Substitutions in an antibody Fv against a cupin type-2 domain protein

A phenylalanine in a loop marked one side of the site on the target, a cupin type-2 domain-containing protein from Pseudomonadota. All structures and binding outcomes here were predicted in silico, not measured.

Target: MLKFYPRAFPDPGVTRQVLSERPELMVVSFSFEEGAEGKLHDHPHIQSTYVKAGRFRFQVADETFDVGPGDSFVIPSGARHGCVCLEQGELIDTFTPRRDDFLQGA

Starting Fv: VH: EVQLVESGGGLVQPGGSLRLSCAASGYTYNNYAIHWVRQAPGKGLEWVGMIVPRDGATRFNPNFKDRFTISADTSKNTAYLQMNSLRAEDTAVYYCATRGGLPLTFAYWGQGTLVTVSS VL: DIQMTQSPSSLSASVGDRVTITCKSSQSLYSEFLDINKLAWYQQKPGKAPKLLIYWASKLQSGVPSRFSGSGSGTDFTLTISSLQPEDFATYYCQQYYDEPATFGQGTKVEIK

Structure prediction before any mutation:
């Protein structure tokens, strides 16, 4: 049975929605308007990012690189990372373990 | 040629309700947020909230929580601001606006529609 | 919320004058990743919608005369009109778009002397 999660707005021009989750694994959609920034941050969760649409510039630790539809990469635990949307798009992020902070109202 | 046209303003009594419309043309409507910004007479600008028409996602300035809602009809390229429990301090010109390539910057504005809340 | 404070609230000037308006934010608007400041400036004439002049604190919007310029970083920003023209008598607003909600300065009215 599909479960539908509420939308959240972590940064200007960025919409987050959990798609599926269990304690070990979470899949999340992030929709970006062109020019929107996912501000630099870190977390202990391992993150796999898949570009569903658009074009993005990422910084992961000391590396900066551009990605487009179909590209995927892993952000290790604790690595600082952020992005900017170069062409309106959507990222599908998978986290292990689950981001419990995405399941709380505030 | 992005164009935004507001309508639905007018005189309303305190406690009343009013729905404003923002008709949009000249760009890909479904992909960009439509924002509402108001300006009380002789006062500055205040962001009310926004909607992304493609998925209906909305965000509000906390000052308007529970009294205002924003919706969209993508078949008509129109966003709506539903205002309930109106107060005298809600008297303002209400603008809709959209970005010029950056989120929360407002490159394109409608002409505004006046809402007057008075006994 | 990020508070935006403009100075002065109003000023009187003559055509040809250099005009400077300042804007201070309650926290930094600087994006380390993008190396830009998320600040915009708008012009508004009576009975009209605001018009975007400057974004990224210093980048001129297309179609805006070059006598307008923006500067500053972090929390302190300046709009300059190098040689005031008759059409420049208006109210000017700064706006941050670093975080939601978007917030504006209270405005600076520029009047003809």

Binder residues carry the prefix H: (heavy chain) or L: (light chain), and target residues carry none. Numbering is sequential along each chain. Initially, CDR-H2 covered that phenylalanine, Phe9, CDR-H3 lay against Pro12, and CDR-L1 rested on Leu40 and the strands bearing Phe58 and Val84. Each mutant was made from, and compared with, the best design so far, the incumbent.

Mutant 1. H:Y32N replaced a CDR-H1 tyrosine that only grazed Glu34 and Gln88. The mutant was predicted to bind better and became the incumbent. The asparagine itself merely brushed Glu33 and Gln88, but neighbouring H:Asn31 gained a hydrogen bond to the Phe32 backbone. H:Ala57 also met Arg7 and H:Leu104 met Gly35, while H:Arg59 lost its hydrogen bond to the Phe9 backbone. Removing a bulky, little-used ring may have let the heavy chain settle closer.

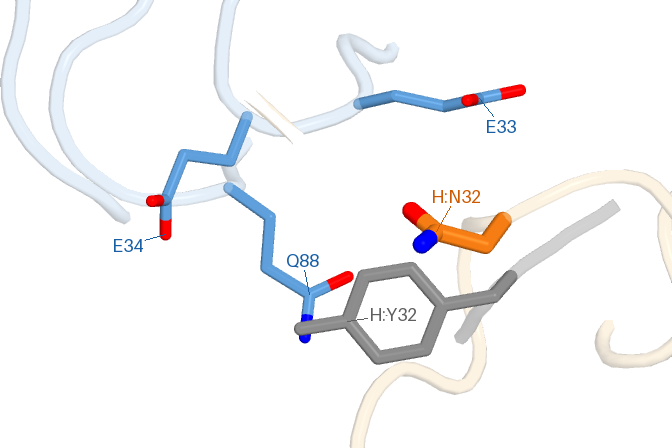
H:Y32N near Glu33, Glu34 and Gln88, with the old side chain gray, the new one orange and target residues blue. Throughout, dashed lines are the polar contacts of just the one model drawn; the text goes by what most predictions agree on, which may be fewer bonds.

Mutant 2. L:L34H changed a CDR-L1 leucine lying against Glu37 and Val84. It came out far behind in the prediction and was discarded. Histidine touched the same residues, and H:Asn30 gained a hydrogen bond to Gln88, so the contacts alone did not explain the drop. A rigid, polar ring may have been a poor partner for the nonpolar Val84.

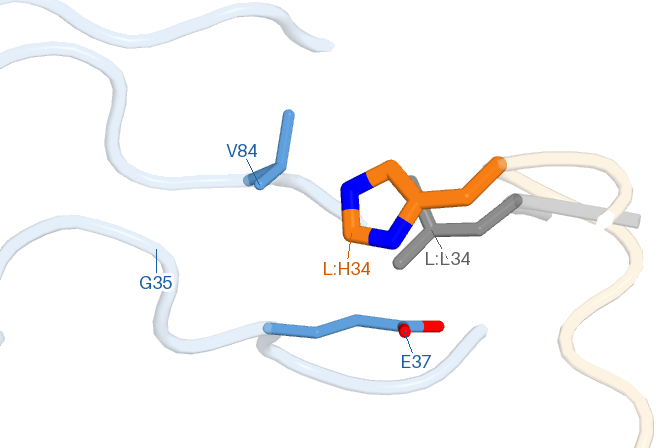
L:L34H beside Gly35, Glu37 and Val84.

Mutant 3. L:L34M exchanged the same leucine, on Glu37 and Val84, for methionine. Predicted binding was essentially unchanged, and leucine stayed. Methionine kept both contacts, suggesting that a flexible hydrophobic chain could do the same job.

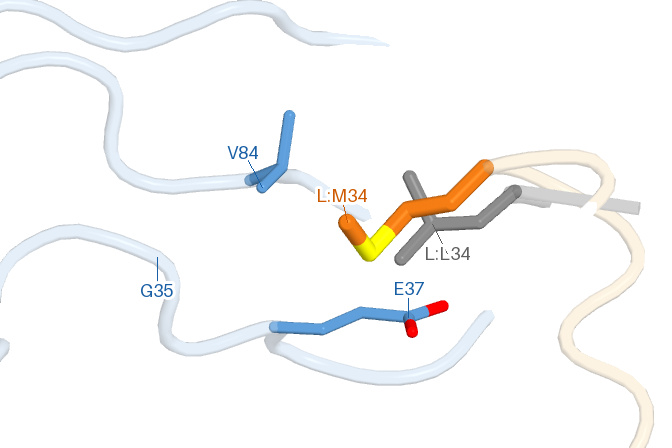
L:L34M beside Gly35, Glu37 and Val84.

Mutant 4. H:L104P altered a CDR-H3 leucine that touched Pro12, Gly35 and Ala36. The substitution was predicted to be tolerated, but was not kept. Proline retained only Gly35, implying that the leucine's other contacts contributed little.

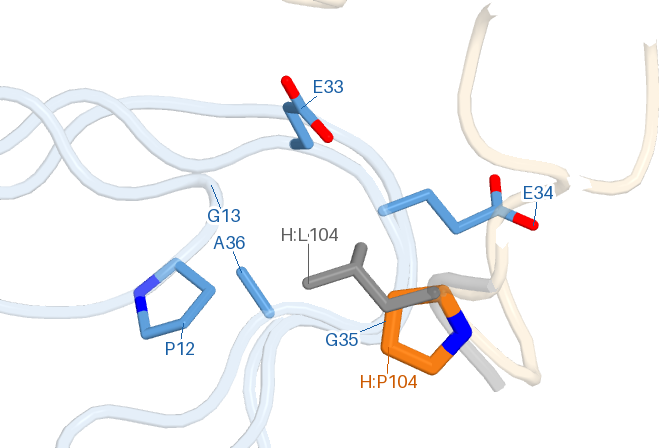
H:L104P with Pro12, Gly13 and the stretch from Glu33 to Ala36.

Mutant 5. H:T28Q lengthened a CDR-H1 residue in marginal contact with Gln88. The mutant came out level in the prediction, leaving the incumbent in place. Glutamine found no lasting partner, and H:Asn31 lost its backbone hydrogen bond to Gln88. The position was probably too peripheral to matter much.

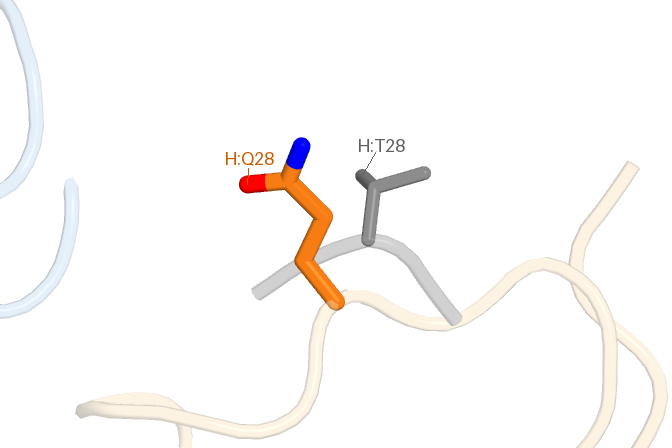
H:T28Q, with no target residue near enough to be drawn.

Mutant 6. H:D55W replaced a CDR-H2 aspartate that lay against Arg7 and formed a salt bridge with it. This mutant was expected to be a stronger binder and was carried forward. Tryptophan gave up the salt bridge but still rested on Arg7. An indole can cover an arginine through nonpolar and cation–π contact, which may have been worth more than an ion pair competing with water.

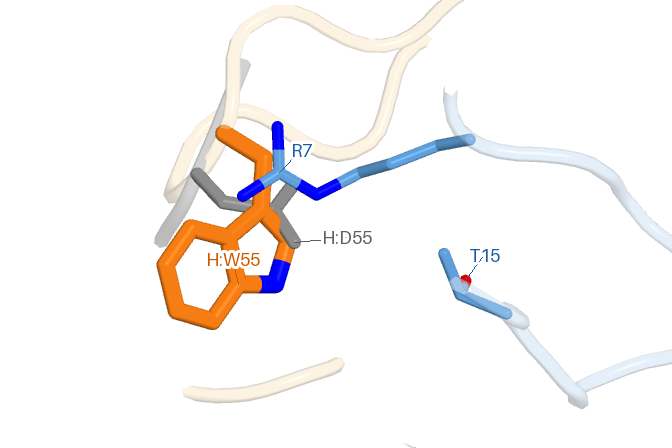
H:D55W next to Arg7 and Thr15.

Mutant 7. L:Y98F removed the hydroxyl from a CDR-L3 tyrosine that leaned on Lys39 and bonded to it through the backbone. By the model, binding was about as likely as before, and tyrosine was retained. Phenylalanine preserved both interactions, so the hydroxyl appeared dispensable.

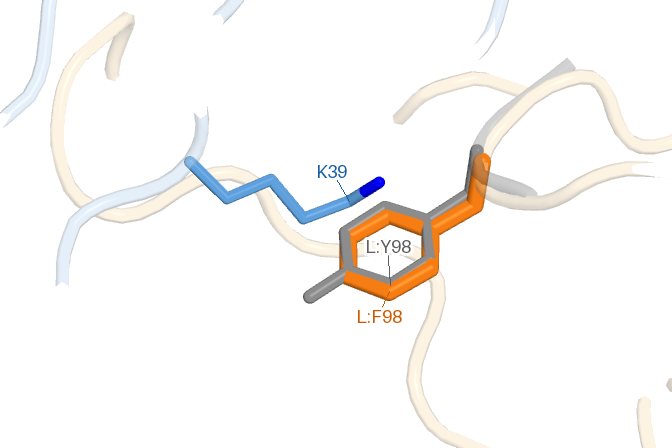
L:Y98F next to Lys39.

Mutant 8. H:L104F put an aromatic ring in place of the leucine, which in this incumbent touched Pro12 and Ala36. The mutant was predicted to bind worse and was dropped. Phenylalanine kept only Pro12. H:Arg99 gained a hydrogen bond to the Glu34 backbone and H:Pro103 met Gly13 and Glu33, but H:Asn31 lost its hydrogen bonds to Phe32, Gln88 and Gly89. The ring may have shifted the heavy chain, though whether that caused the decline was uncertain.

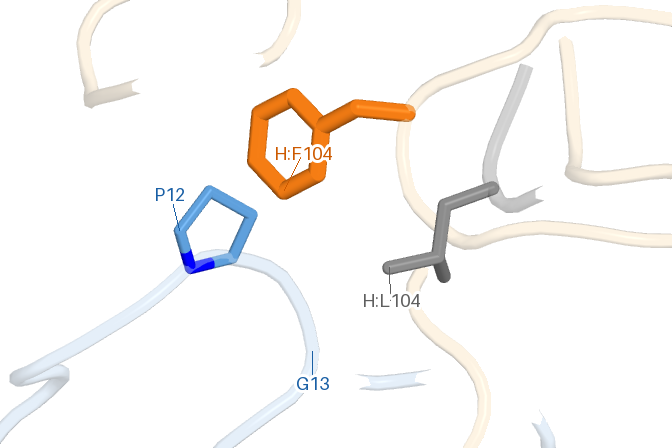
H:L104F near Pro12 and Gly13, with the old binder laid onto the new pose.

Mutant 9. L:Y97R introduced a positive charge at a CDR-L3 tyrosine that scarcely reached Pro12. The substitution was predicted to be severely damaging and was rejected. The mutant could not be placed reliably on the target, so its contacts were unknown. The tyrosine may have supported the surrounding binder loops in a way arginine could not.

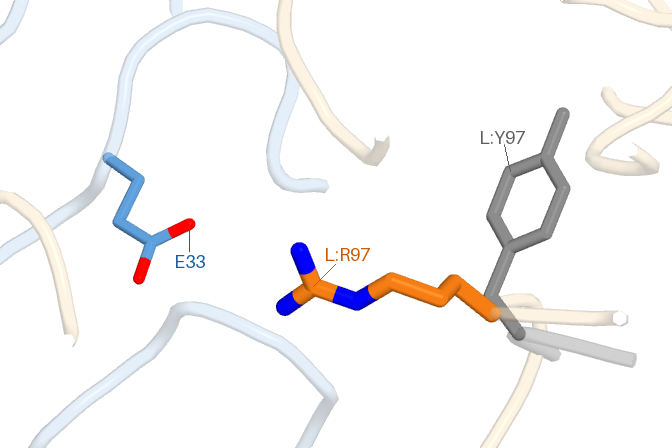
L:Y97R, shown with Glu33.

Mutant 10. L:L34M again replaced the leucine on Glu37 and Val84, now with H:Trp55 present. It came out neither ahead nor behind in the prediction and was not adopted. Both contacts persisted, again suggesting that either hydrophobic chain suited this spot.

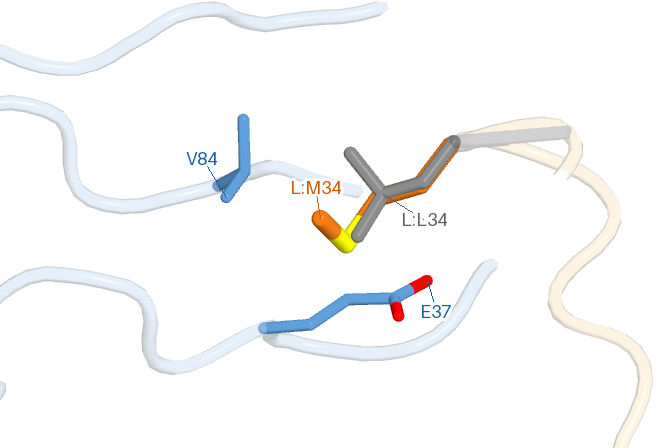
L:L34M beside Glu37 and Val84.

Mutant 11. H:L104T swapped the leucine on Pro12 and Ala36 for a smaller, polar residue. Expected binding hardly moved, and the incumbent stood. Threonine touched Gly35 instead, while H:Arg99 took up contact with Pro12, perhaps compensating for the leucine.

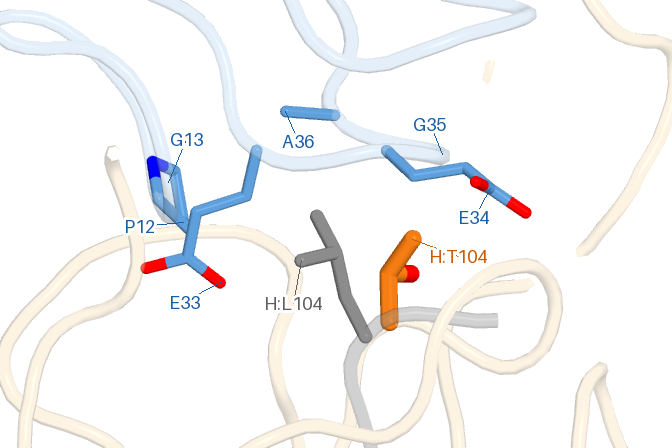
H:L104T with Pro12, Gly13 and the stretch from Glu33 to Ala36.

Mutant 12. H:L104W replaced that leucine, still on Pro12 and Ala36, with tryptophan. The mutant was predicted to bind about equally well and was not retained. Tryptophan touched only Pro12, H:Val52 reached Phe9, and H:Arg99 bonded to the Glu34 backbone. H:Asn31 came to rest on Gln88 but lost the same hydrogen bonds as in mutant 8. Neither that loss nor bulk alone could therefore explain the earlier decline.

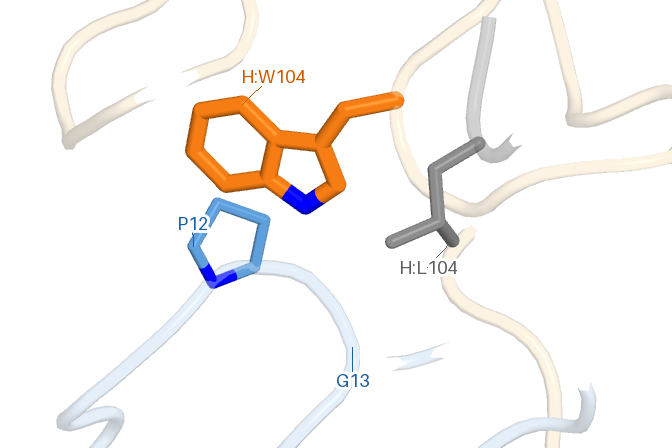
H:L104W near Pro12 and Gly13, with the old binder laid onto the new pose.

Mutant 13. H:R59L changed a CDR-H2 arginine that lay on Phe9 and, in this incumbent, again hydrogen-bonded to its backbone. The mutant came out ahead in the prediction and became the incumbent. Leucine kept the packing without the hydrogen bond. A compact nonpolar side chain probably suited the phenyl ring while avoiding the cost of partly burying a charge.

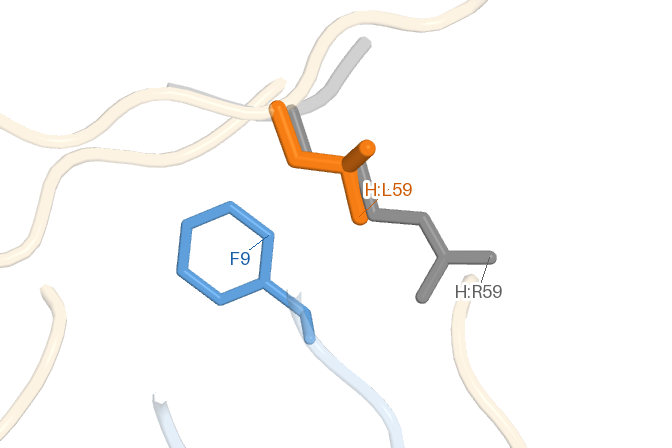
H:R59L next to Phe9.

Mutant 14. H:L104F was repeated with H:Leu59 present, where H:Leu104 touched Pro12, Gly35 and Ala36. This time it was predicted to be tolerated, though it was not kept. The ring held those contacts and added Gly13, Glu33 and Glu34, while H:Asn31 lost only its bond to the Gly89 backbone. Broader contact brought no predicted gain, and the substitution's effect apparently depended on its background.

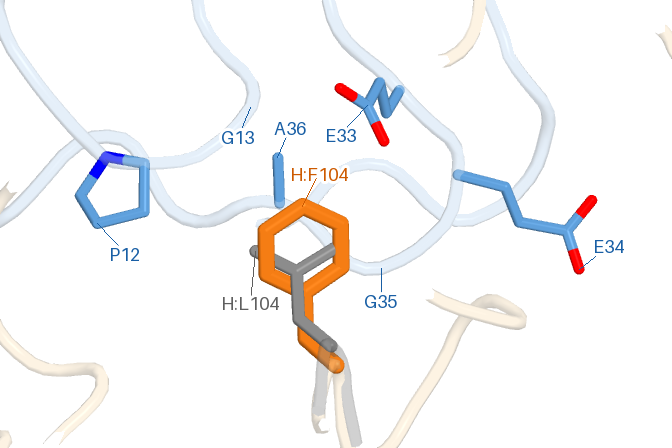
H:L104F with Pro12, Gly13 and the stretch from Glu33 to Ala36.

Mutant 15. L:K38R exchanged a CDR-L1 lysine that pressed against Glu37 and paired with its charge. Modelled binding stayed much the same, and lysine remained. Arginine kept the salt bridge without the packing. Elsewhere, H:Asn30 met Gln88 and the H:Trp55 backbone bonded to Arg7. Either positive side chain seemed adequate.

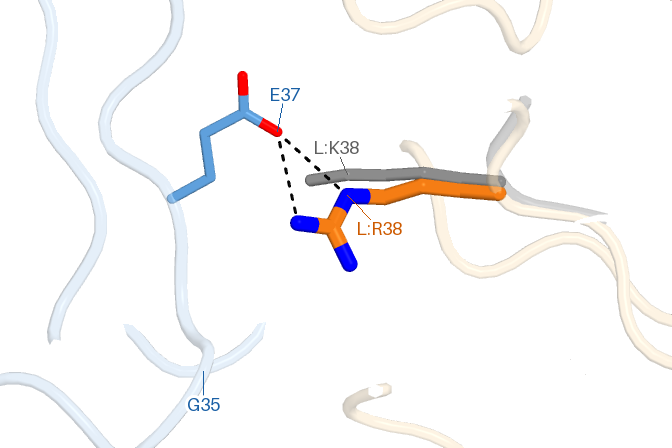
L:K38R beside Gly35 and Glu37.

The best design combined H:Y32N, H:D55W and H:R59L. It was predicted to bind far better than the starting Fv, and its interface was modelled with confidence.

Final Fv: VH: EVQLVESGGGLVQPGGSLRLSCAASGYTYNNNAIHWVRQAPGKGLEWVGMIVPRWGATLFNPNFKDRFTISADTSKNTAYLQMNSLRAEDTAVYYCATRGGLPLTFAYWGQGTLVTVSS VL: DIQMTQSPSSLSASVGDRVTITCKSSQSLYSEFLDINKLAWYQQKPGKAPKLLIYWASKLQSGVPSRFSGSGSGTDFTLTISSLQPEDFATYYCQQYYDEPATFGQGTKVEIK

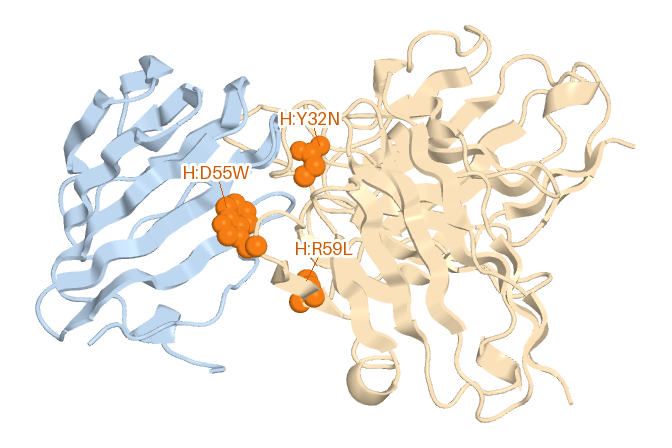
The final complex, with the target pale blue, the binder pale orange and side chains that differ from the start as orange spheres.

Against this target, the predictions favored nonpolar packing around Arg7 and Phe9, even at the cost of a salt bridge or hydrogen bond. H:Trp55 covered Arg7, Thr15 and Ser31, while H:Met50, H:Ala57 and H:Leu59 gathered around Phe9. In CDR-H1 they favored the smaller H:Asn32 against Glu33, with H:Asn31 hydrogen-bonding to Ser31, Phe32, Gln88 and Gly89.

On the light chain, they favored leucine or methionine at L:34 against Val84, and accepted lysine or arginine at L:38 opposite Glu37 and tyrosine or phenylalanine at L:98 on Lys39. L:Phe33 spread across the Leu40, Phe58 and Val84 patch, and L:Glu32 and L:Asp99 paired with Arg80 and Lys39, respectively, but these positions went untested. H:104 accepted varied side chains without improvement, although phenylalanine was unfavorable in one background. The substitutions most worth avoiding, by the model, were histidine at L:34 and arginine at L:97, where the tyrosine seemed to matter despite hardly touching the target.